Designing a minibinder against a bacterial DUF302 domain-containing protein

Target sequence: MFAITVDMNMSVEQAIAQLRQSLQKEKMGIVSEIDFQATMKEKLNHSIPPYFLLGICGPGYAKRVIDADPDMGALLPCSCAVFETSTGKSRIAIQHPDVVAAQTDKADIKAAMKEALEALQRVAVELRG

Starting binder: NREIRRITRLFLAGMRRARDLYRETSRPGSGFTPAEARQILRENVRDLTTAYRRDLERARAAL

Backbone model:
Amino acid sequence: MFAITVDMNMSVEQAIAQLRQSLQKEKMGIVSEIDFQATMKEKLNHSIPPYFLLGICGPGYAKRVIDADPDMGALLPCSCAVFETSTGKSRIAIQHPDVVAAQTDKADIKAAMKEALEALQRVAVELRG
Amino acid sequence: NREIRRITRLFLAGMRRARDLYRETSRPGSGFTPAEARQILRENVRDLTTAYRRDLERARAAL
Repeated sequence: MFAITVDMNMSVEQAIAQLRQSLQKEKMGIVSEIDFQATMKEKLNHSIPPYFLLGICGPGYAKRVIDADPDMGALLPCSCAVFETSTGKSRIAIQHPDVVAAQTDKADIKAAMKEALEALQRVAVELRG
Repeated sequence: NREIRRITRLFLAGMRRARDLYRETSRPGSGFTPAEARQILRENVRDLTTAYRRDLERARAAL
């Protein structure tokens, strides 16, 4: 499983706003945003429904990962997609921390990713209501 | 209008959560600096306002 998913009964922009607030309670944040709908229109003249690609970071988790193995930065920040599923509805797909943990034998990284998973599961519970 | 009321409720609930988070992150021992707490609040207000404006535009366009 590569993603924790949440269906939202709201627009992509409102879903991102709620995601940001829930992440902040867990000392995580959104550190990058790509408006993929705009990118597809501009680069390929291709129209899609709203779709954002986000980078999610908990600095404390990121520090532990990078301290143990700086090459692991290639897998950071953790990806998250937020996209429209139908009018007024959206879906959040957060990269599952096991994606990172599976790439290493380092116990420190596996421990950090287990804690991040628990935090993201609380985020998902809160977003589901 | 039911959709506009729903969008407005989402916005107001988001603003209350932003205020509550600001109070919590501003407390001594929270693990956040005062500057971080202020930045979190600014980000949330901007996000919520942007989402609200977009939602209202879409709802009005559908009438």

All structures here are computed, and every change in binding is a prediction rather than a measurement.

1. The starting binder is the first parent, meaning the best design so far. Its L10, in helix 1, rests against target M10 and Q14, and I40, in helix 2, against target Q24. What do the swaps L10Q and I40T do? They are predicted to weaken binding. T40 still meets Q24, but Q10 keeps only Q14, so losing M10 may be part of the cost.

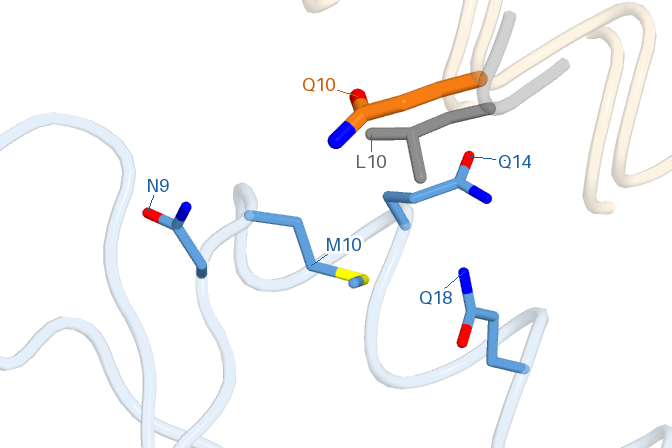
L10Q beside target M10 and Q14, with the old side chain gray, the new one orange and target residues blue. Only one of the repeated predictions is pictured each time, with dashes for its possible hydrogen bonds; the description keeps to bonds found in a majority of the models.

2. Binder R17, in helix 1, lies against target Q18 and hydrogen-bonds to Q21. What if R17I accompanies L10N, which replaces the leucine touching target M10 and Q14? The variant comes out far behind in the prediction, with no reliable placement on the target. Isoleucine cannot supply arginine's hydrogen bond, a plausible cause.

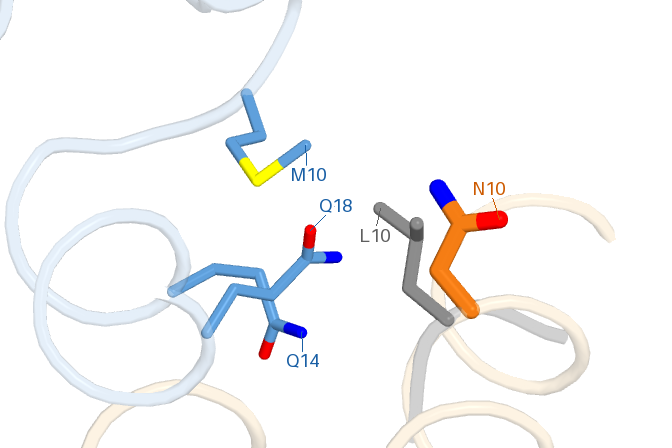
L10N overlaid on the parent's pose, near target M10, Q14 and Q18.

3. Binder A51, in helix 2, sits against target E13 and Q14. How does A51I fare with R17E, at the contact with target Q18 and Q21? The pair is expected to hurt badly, and the binding pose is uncertain. A branched side chain may crowd alanine's spot, while glutamate lacks arginine's reach and hydrogen-bond donors.

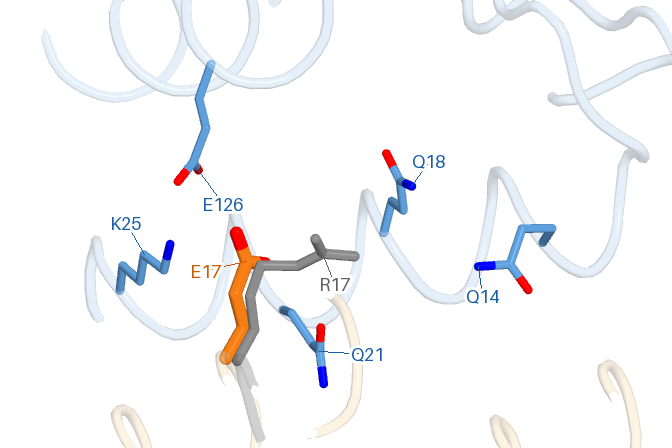
R17E with target Q18, Q21, K25 and E126.

4. Binder N44, in helix 2, hydrogen-bonds to target Q24. What follows from N44T plus A51R, next to target E13 and Q14? Predicted binding is greatly impaired, and no dependable complex emerges. Threonine may not reach Q24, and arginine may be too large for position 51 despite the nearby negative charge.

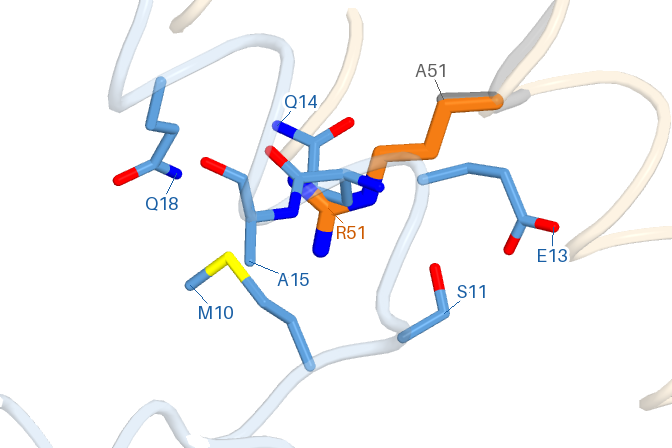
A51R overlaid on the parent's pose, near target E13 and Q14.

5. In helix 2, binder I40 touches target Q24 and L48 touches target A17. What is the effect of I40A with L48I? This variant comes out behind in the prediction. A40 only grazes Q24, and I48 only grazes A17 and Q21, which suggests a looser fit with nothing gained in exchange.

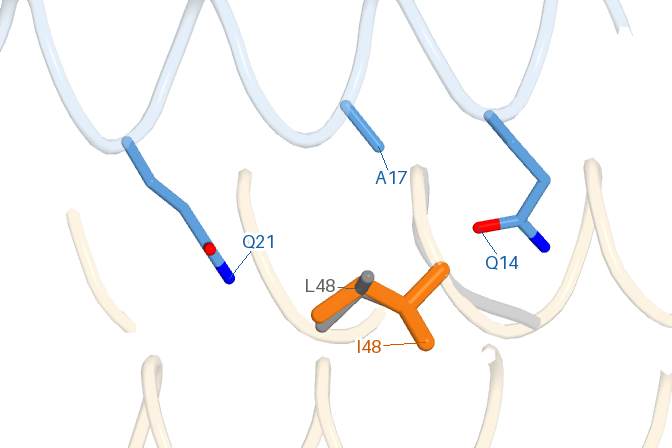
L48I with target Q14, A17 and Q21.

6. Binder R58, late in helix 2, forms a salt bridge with target E13. What happens when R58Q joins R17L, at the contact with target Q18 and Q21? The swaps are predicted to be very damaging, and the binder finds no convincing position. Both remove a positive charge, and the likely price is the salt bridge and the hydrogen bond to Q21.

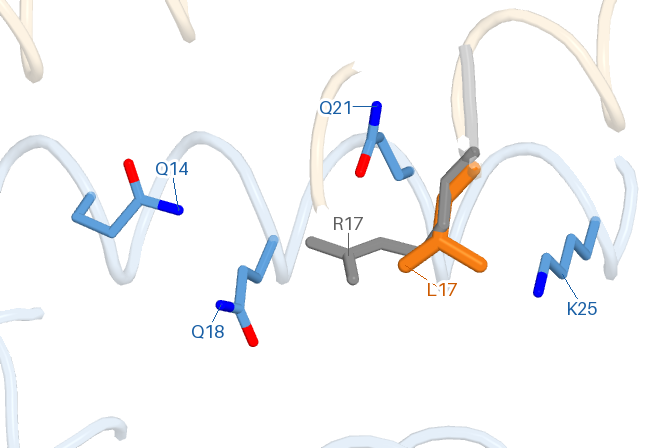
R17L overlaid on the parent's pose, near target Q18 and Q21.

7. Binder R6, in helix 1, hydrogen-bonds to the backbone of target N9. D55, in helix 2, bonds to target S11 and sits near the like-charged E13. How do R6K and D55S perform? They are predicted to strengthen binding, and this variant becomes the parent. K6 bonds to target N9 and the G88 backbone, while S55 keeps the S11 bond and lies against Q14. The binder's I7 backbone gains a bond to Q14, and R58 meets target P50, though the L48 contact with A17 and the R54 salt bridge with E13 disappear. Relief of charge repulsion may contribute, but neither swap is tested alone.

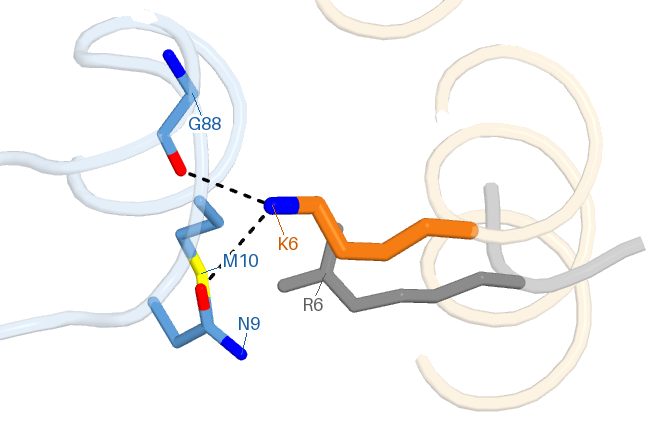
R6K with target N9, M10 and G88.

8. Binder D47, in helix 2, touches target A17 and forms a salt bridge with R20. What comes of D47F with N44T, at the hydrogen bond to target Q24? Binding is predicted to weaken sharply, with no trustworthy pose. Phenylalanine cannot balance the charge of R20, and T44 may again fall short of Q24.

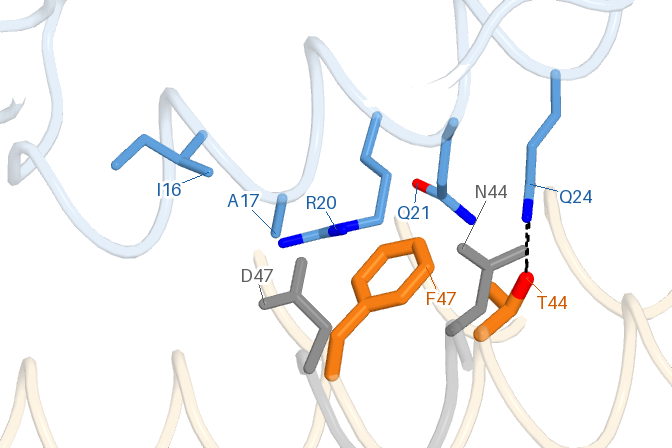
D47F and N44T with target A17, R20 and Q24.

9. Binder R17 meets target Q18 and Q21, and R58 meets target E13 and P50. Can R17Y and R58K stand in for them? The prediction puts this variant far behind. Y17 touches Q21 and bonds to target E126, but gives up Q18 and the Q21 hydrogen bond. K58 keeps the salt bridge without reaching P50. Even with binder L21 now touching target K25, the new contacts apparently fail to replace the old.

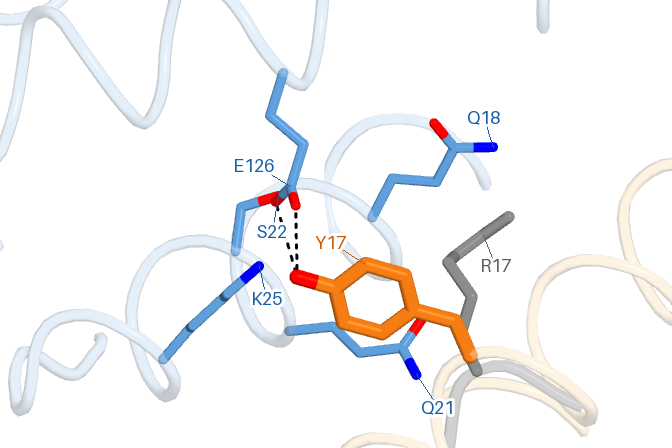
R17Y with target Q18, Q21 and E126.

10. Binder L21, in helix 1, rests against target Q24. What about L21I together with R58F, at the contact with target E13 and P50? These swaps are expected to hurt considerably. I21 shifts to target Q21 and K25, and F58 scarcely reaches E13. Binder K6 and G31 also lose their bonds to the backbone of target G88 and to target K27, respectively. The missing salt bridge and a shifted fit could both matter.

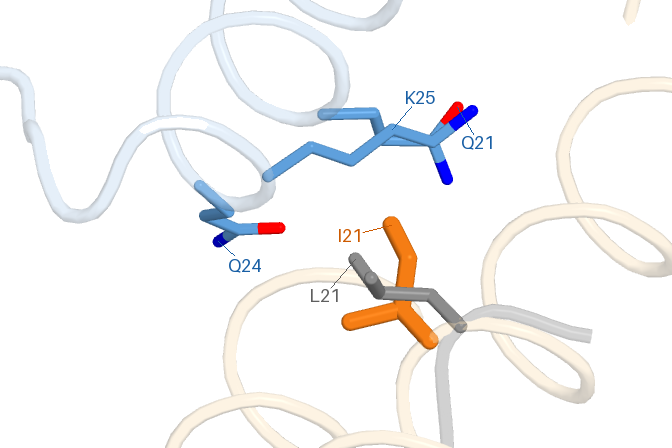
L21I with target Q21, Q24 and K25.

11. Binder S55 bonds to target S11 and touches Q14, while R58 pairs with target E13. Does S55R with R58M change the picture? It is predicted to impair binding severely, leaving the pose unresolved. Methionine cannot form the salt bridge, and arginine may be too bulky to compensate from serine's place.

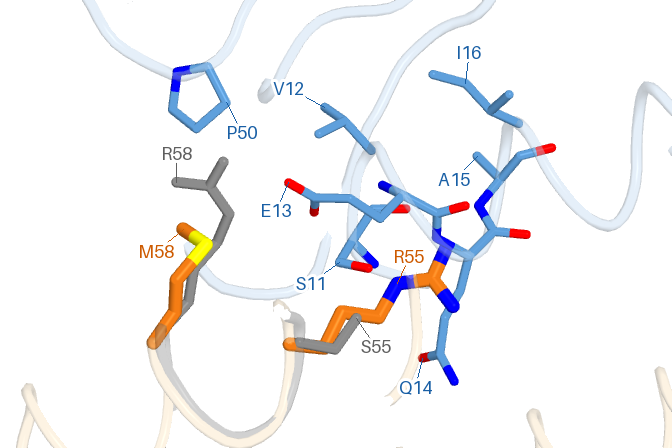
S55R and R58M overlaid on the parent's pose, near target S11, E13, Q14 and P50.

12. Binder K6 bonds to target N9 and G88, and A51 adjoins target E13 and Q14. How are K6E and A51H received? They are predicted to be highly damaging, and no credible arrangement appears. Glutamate cannot donate lysine's hydrogen bonds, and histidine may overfill position 51.

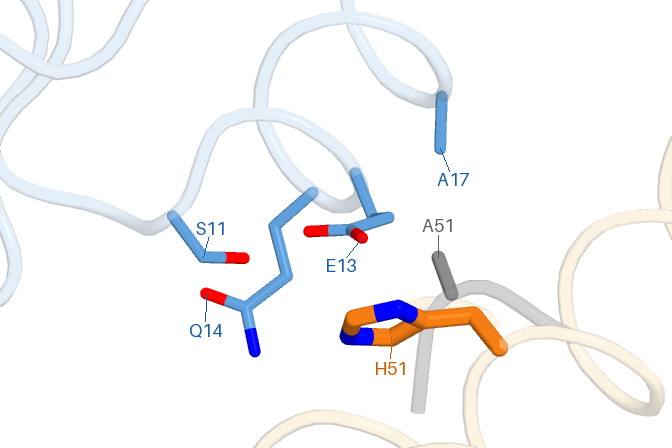
A51H with target S11, E13, Q14 and A17.

13. Binder E3, in helix 1, just brushes target G88, and R54, in helix 2, lies against target E13. What do E3D and R54Y bring? A large drop in predicted binding follows. D3 has no lasting contact, Y54 still touches E13, and the binder's G31 bond to target K27 goes. Removing positive charge near E13 may matter, but the contacts do not explain so large a loss.

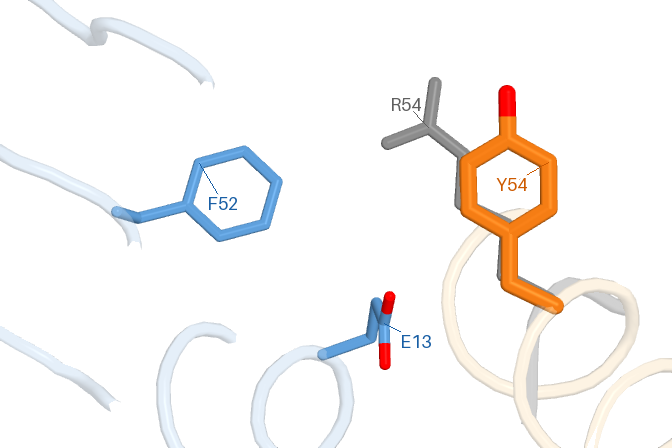
R54Y with target E13 and F52.

14. Where do R17P and R58A lead, given that these binder arginines engage target Q18 and Q21, and E13 and P50, respectively? The variant falls far behind in the prediction and has no reliable pose. Both side chains' polar contacts become impossible, and proline probably distorts helix 1 as well.

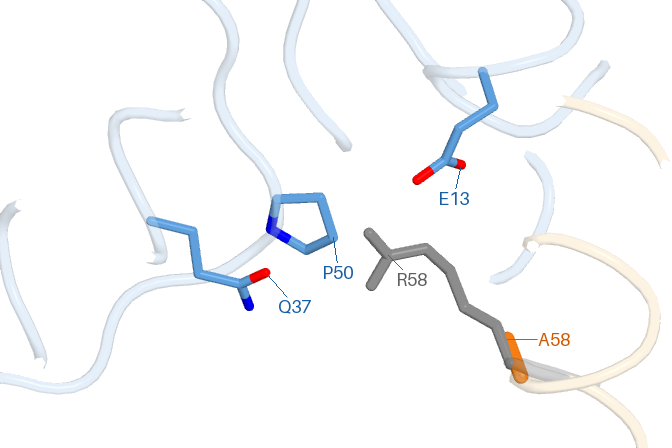
R58A overlaid on the parent's pose, near target E13, Q37 and P50.

15. The backbone of binder G31, in the connecting loop, bonds to target K27, and L21 touches target Q24. What is the result of L21A and G31Y? They are expected to hurt a great deal. A21 makes no stable contact, Y31 leans on K27 without the bond, and binder I40 leaves Q24. Alanine seems too short, and the loop may need glycine's flexibility.

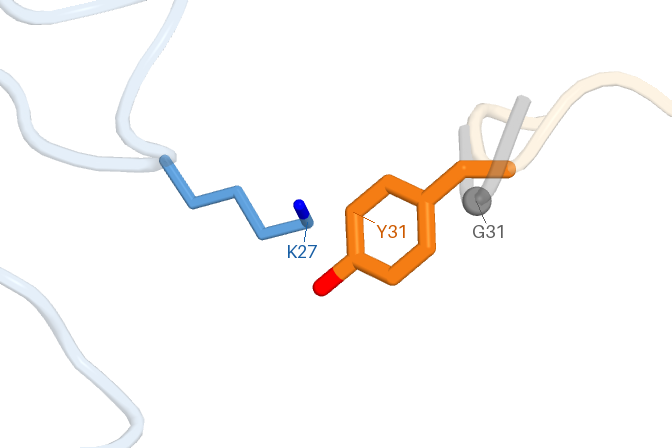
G31Y with target K27.

16. Binder L10 touches target M10 and Q14, and E43, in helix 2, bonds to target Q24. How does L10N do alongside E43Q? The variant comes out ahead in the prediction and becomes the parent. N10 stays against M10 and hydrogen-bonds to Q14, while Q43 keeps the Q24 bond and meets target R20. Binder K6 settles against target N9 and R17 gains a bond to Q18, although I40 leaves Q24. Amides plausibly suit this glutamine-rich surface, but the credit cannot be divided. The loss in variant 2 may therefore owe more to R17I, though the parent differs.

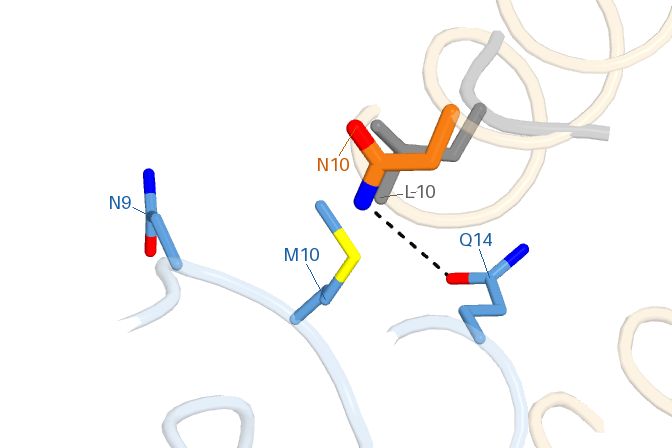
L10N with target N9, M10 and Q14.

17. Binder L21 now touches target Q24 and K25, while the terminal L63 has no steady contact. What do L21F and L63Q do? They are predicted to weaken binding markedly, and the pose becomes uncertain. With position 63 making no contact to lose, suspicion falls on the larger ring at 21.

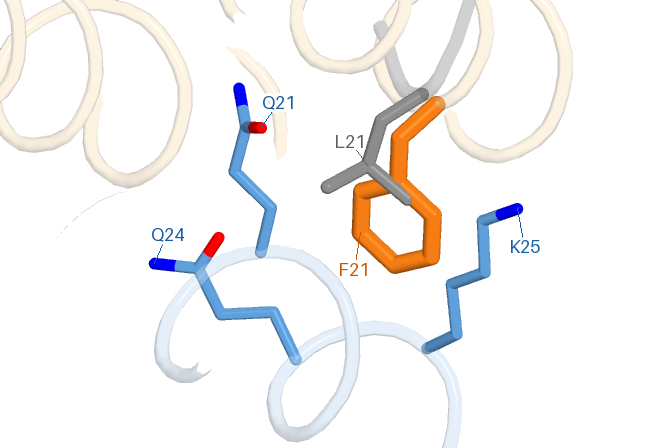
L21F overlaid on the parent's pose, near target Q21, Q24 and K25.

18. Binder N44 bonds to target Q24, and R54 lies against target E13. How do N44H and R54Q compare? The prediction leaves them far behind, without a dependable complex. Histidine may not reproduce asparagine's bonding geometry, and glutamine removes a positive charge beside E13.

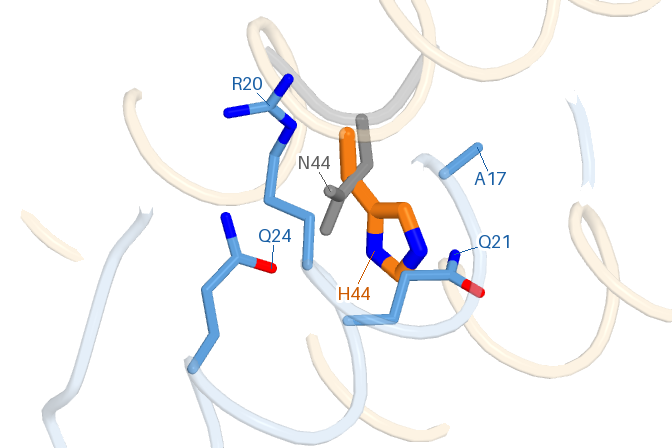
N44H overlaid on the parent's pose, near target R20, Q21 and Q24.

19. Binder R19, in helix 1, has no lasting target contact. What if R19E accompanies L21F, at the contact with target Q24 and K25? The pair is predicted to be very damaging. E19 stays clear of the target and F21 keeps both neighbors, but other links vanish: binder N10 to target Q14, G31 to K27, and Q43 to R20. The ring may nudge the binder out of place, although the charge reversal could also contribute.

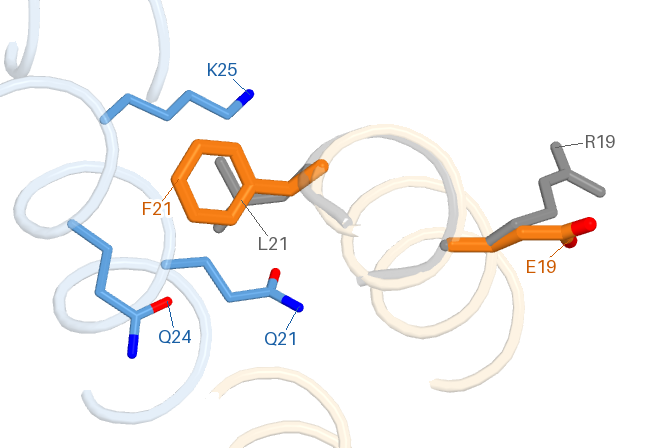
L21F and R19E, with target Q21, Q24 and K25.

The best design is variant 16, carrying R6K, L10N, E43Q and D55S. Its modelled interface is confident, and it is predicted to bind far better than the starting binder.

Final binder: NREIRKITRNFLAGMRRARDLYRETSRPGSGFTPAEARQILRQNVRDLTTAYRRSLERARAAL

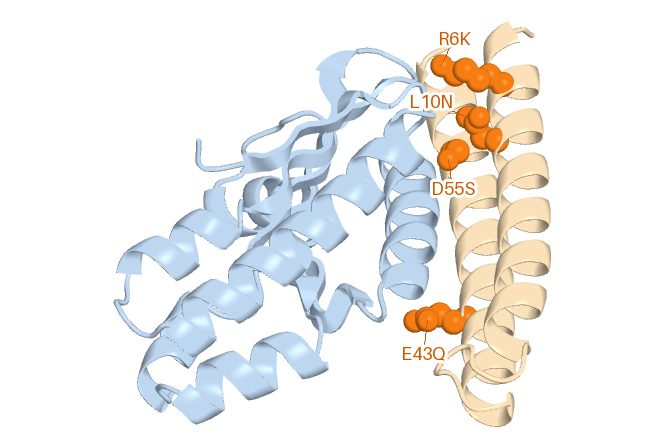
The final complex, with the target pale blue, the binder pale orange and side chains that differ from the start as orange spheres.

The predictions favor a binder that meets this target's polar helix and neighboring loops with hydrogen bonds and matched charges. On binder helix 1, that means K6 for target N9 and G88, a short amide at 10 for M10 and Q14, R17 for Q18 and Q21, and a leucine at 21 for Q24 and K25. The backbones of binder I7 and G14 bond to target Q14 and Q21, while loop residues G31 and F32 hold target K27. On helix 2, the favored residues are amides at 43 and 44 for target Q24, an acid at 47 for R20, a small A51 against E13 and Q14, a neutral S55 for S11, and arginines at 54 and 58 beside E13.

The predictions argue against replacing binder R17 or R58, enlarging A51, reshaping L21 or N44, or giving up the charge of D47. Because every variant pairs two swaps, these preferences are inferences, firmest where several different replacements at one position all fall behind.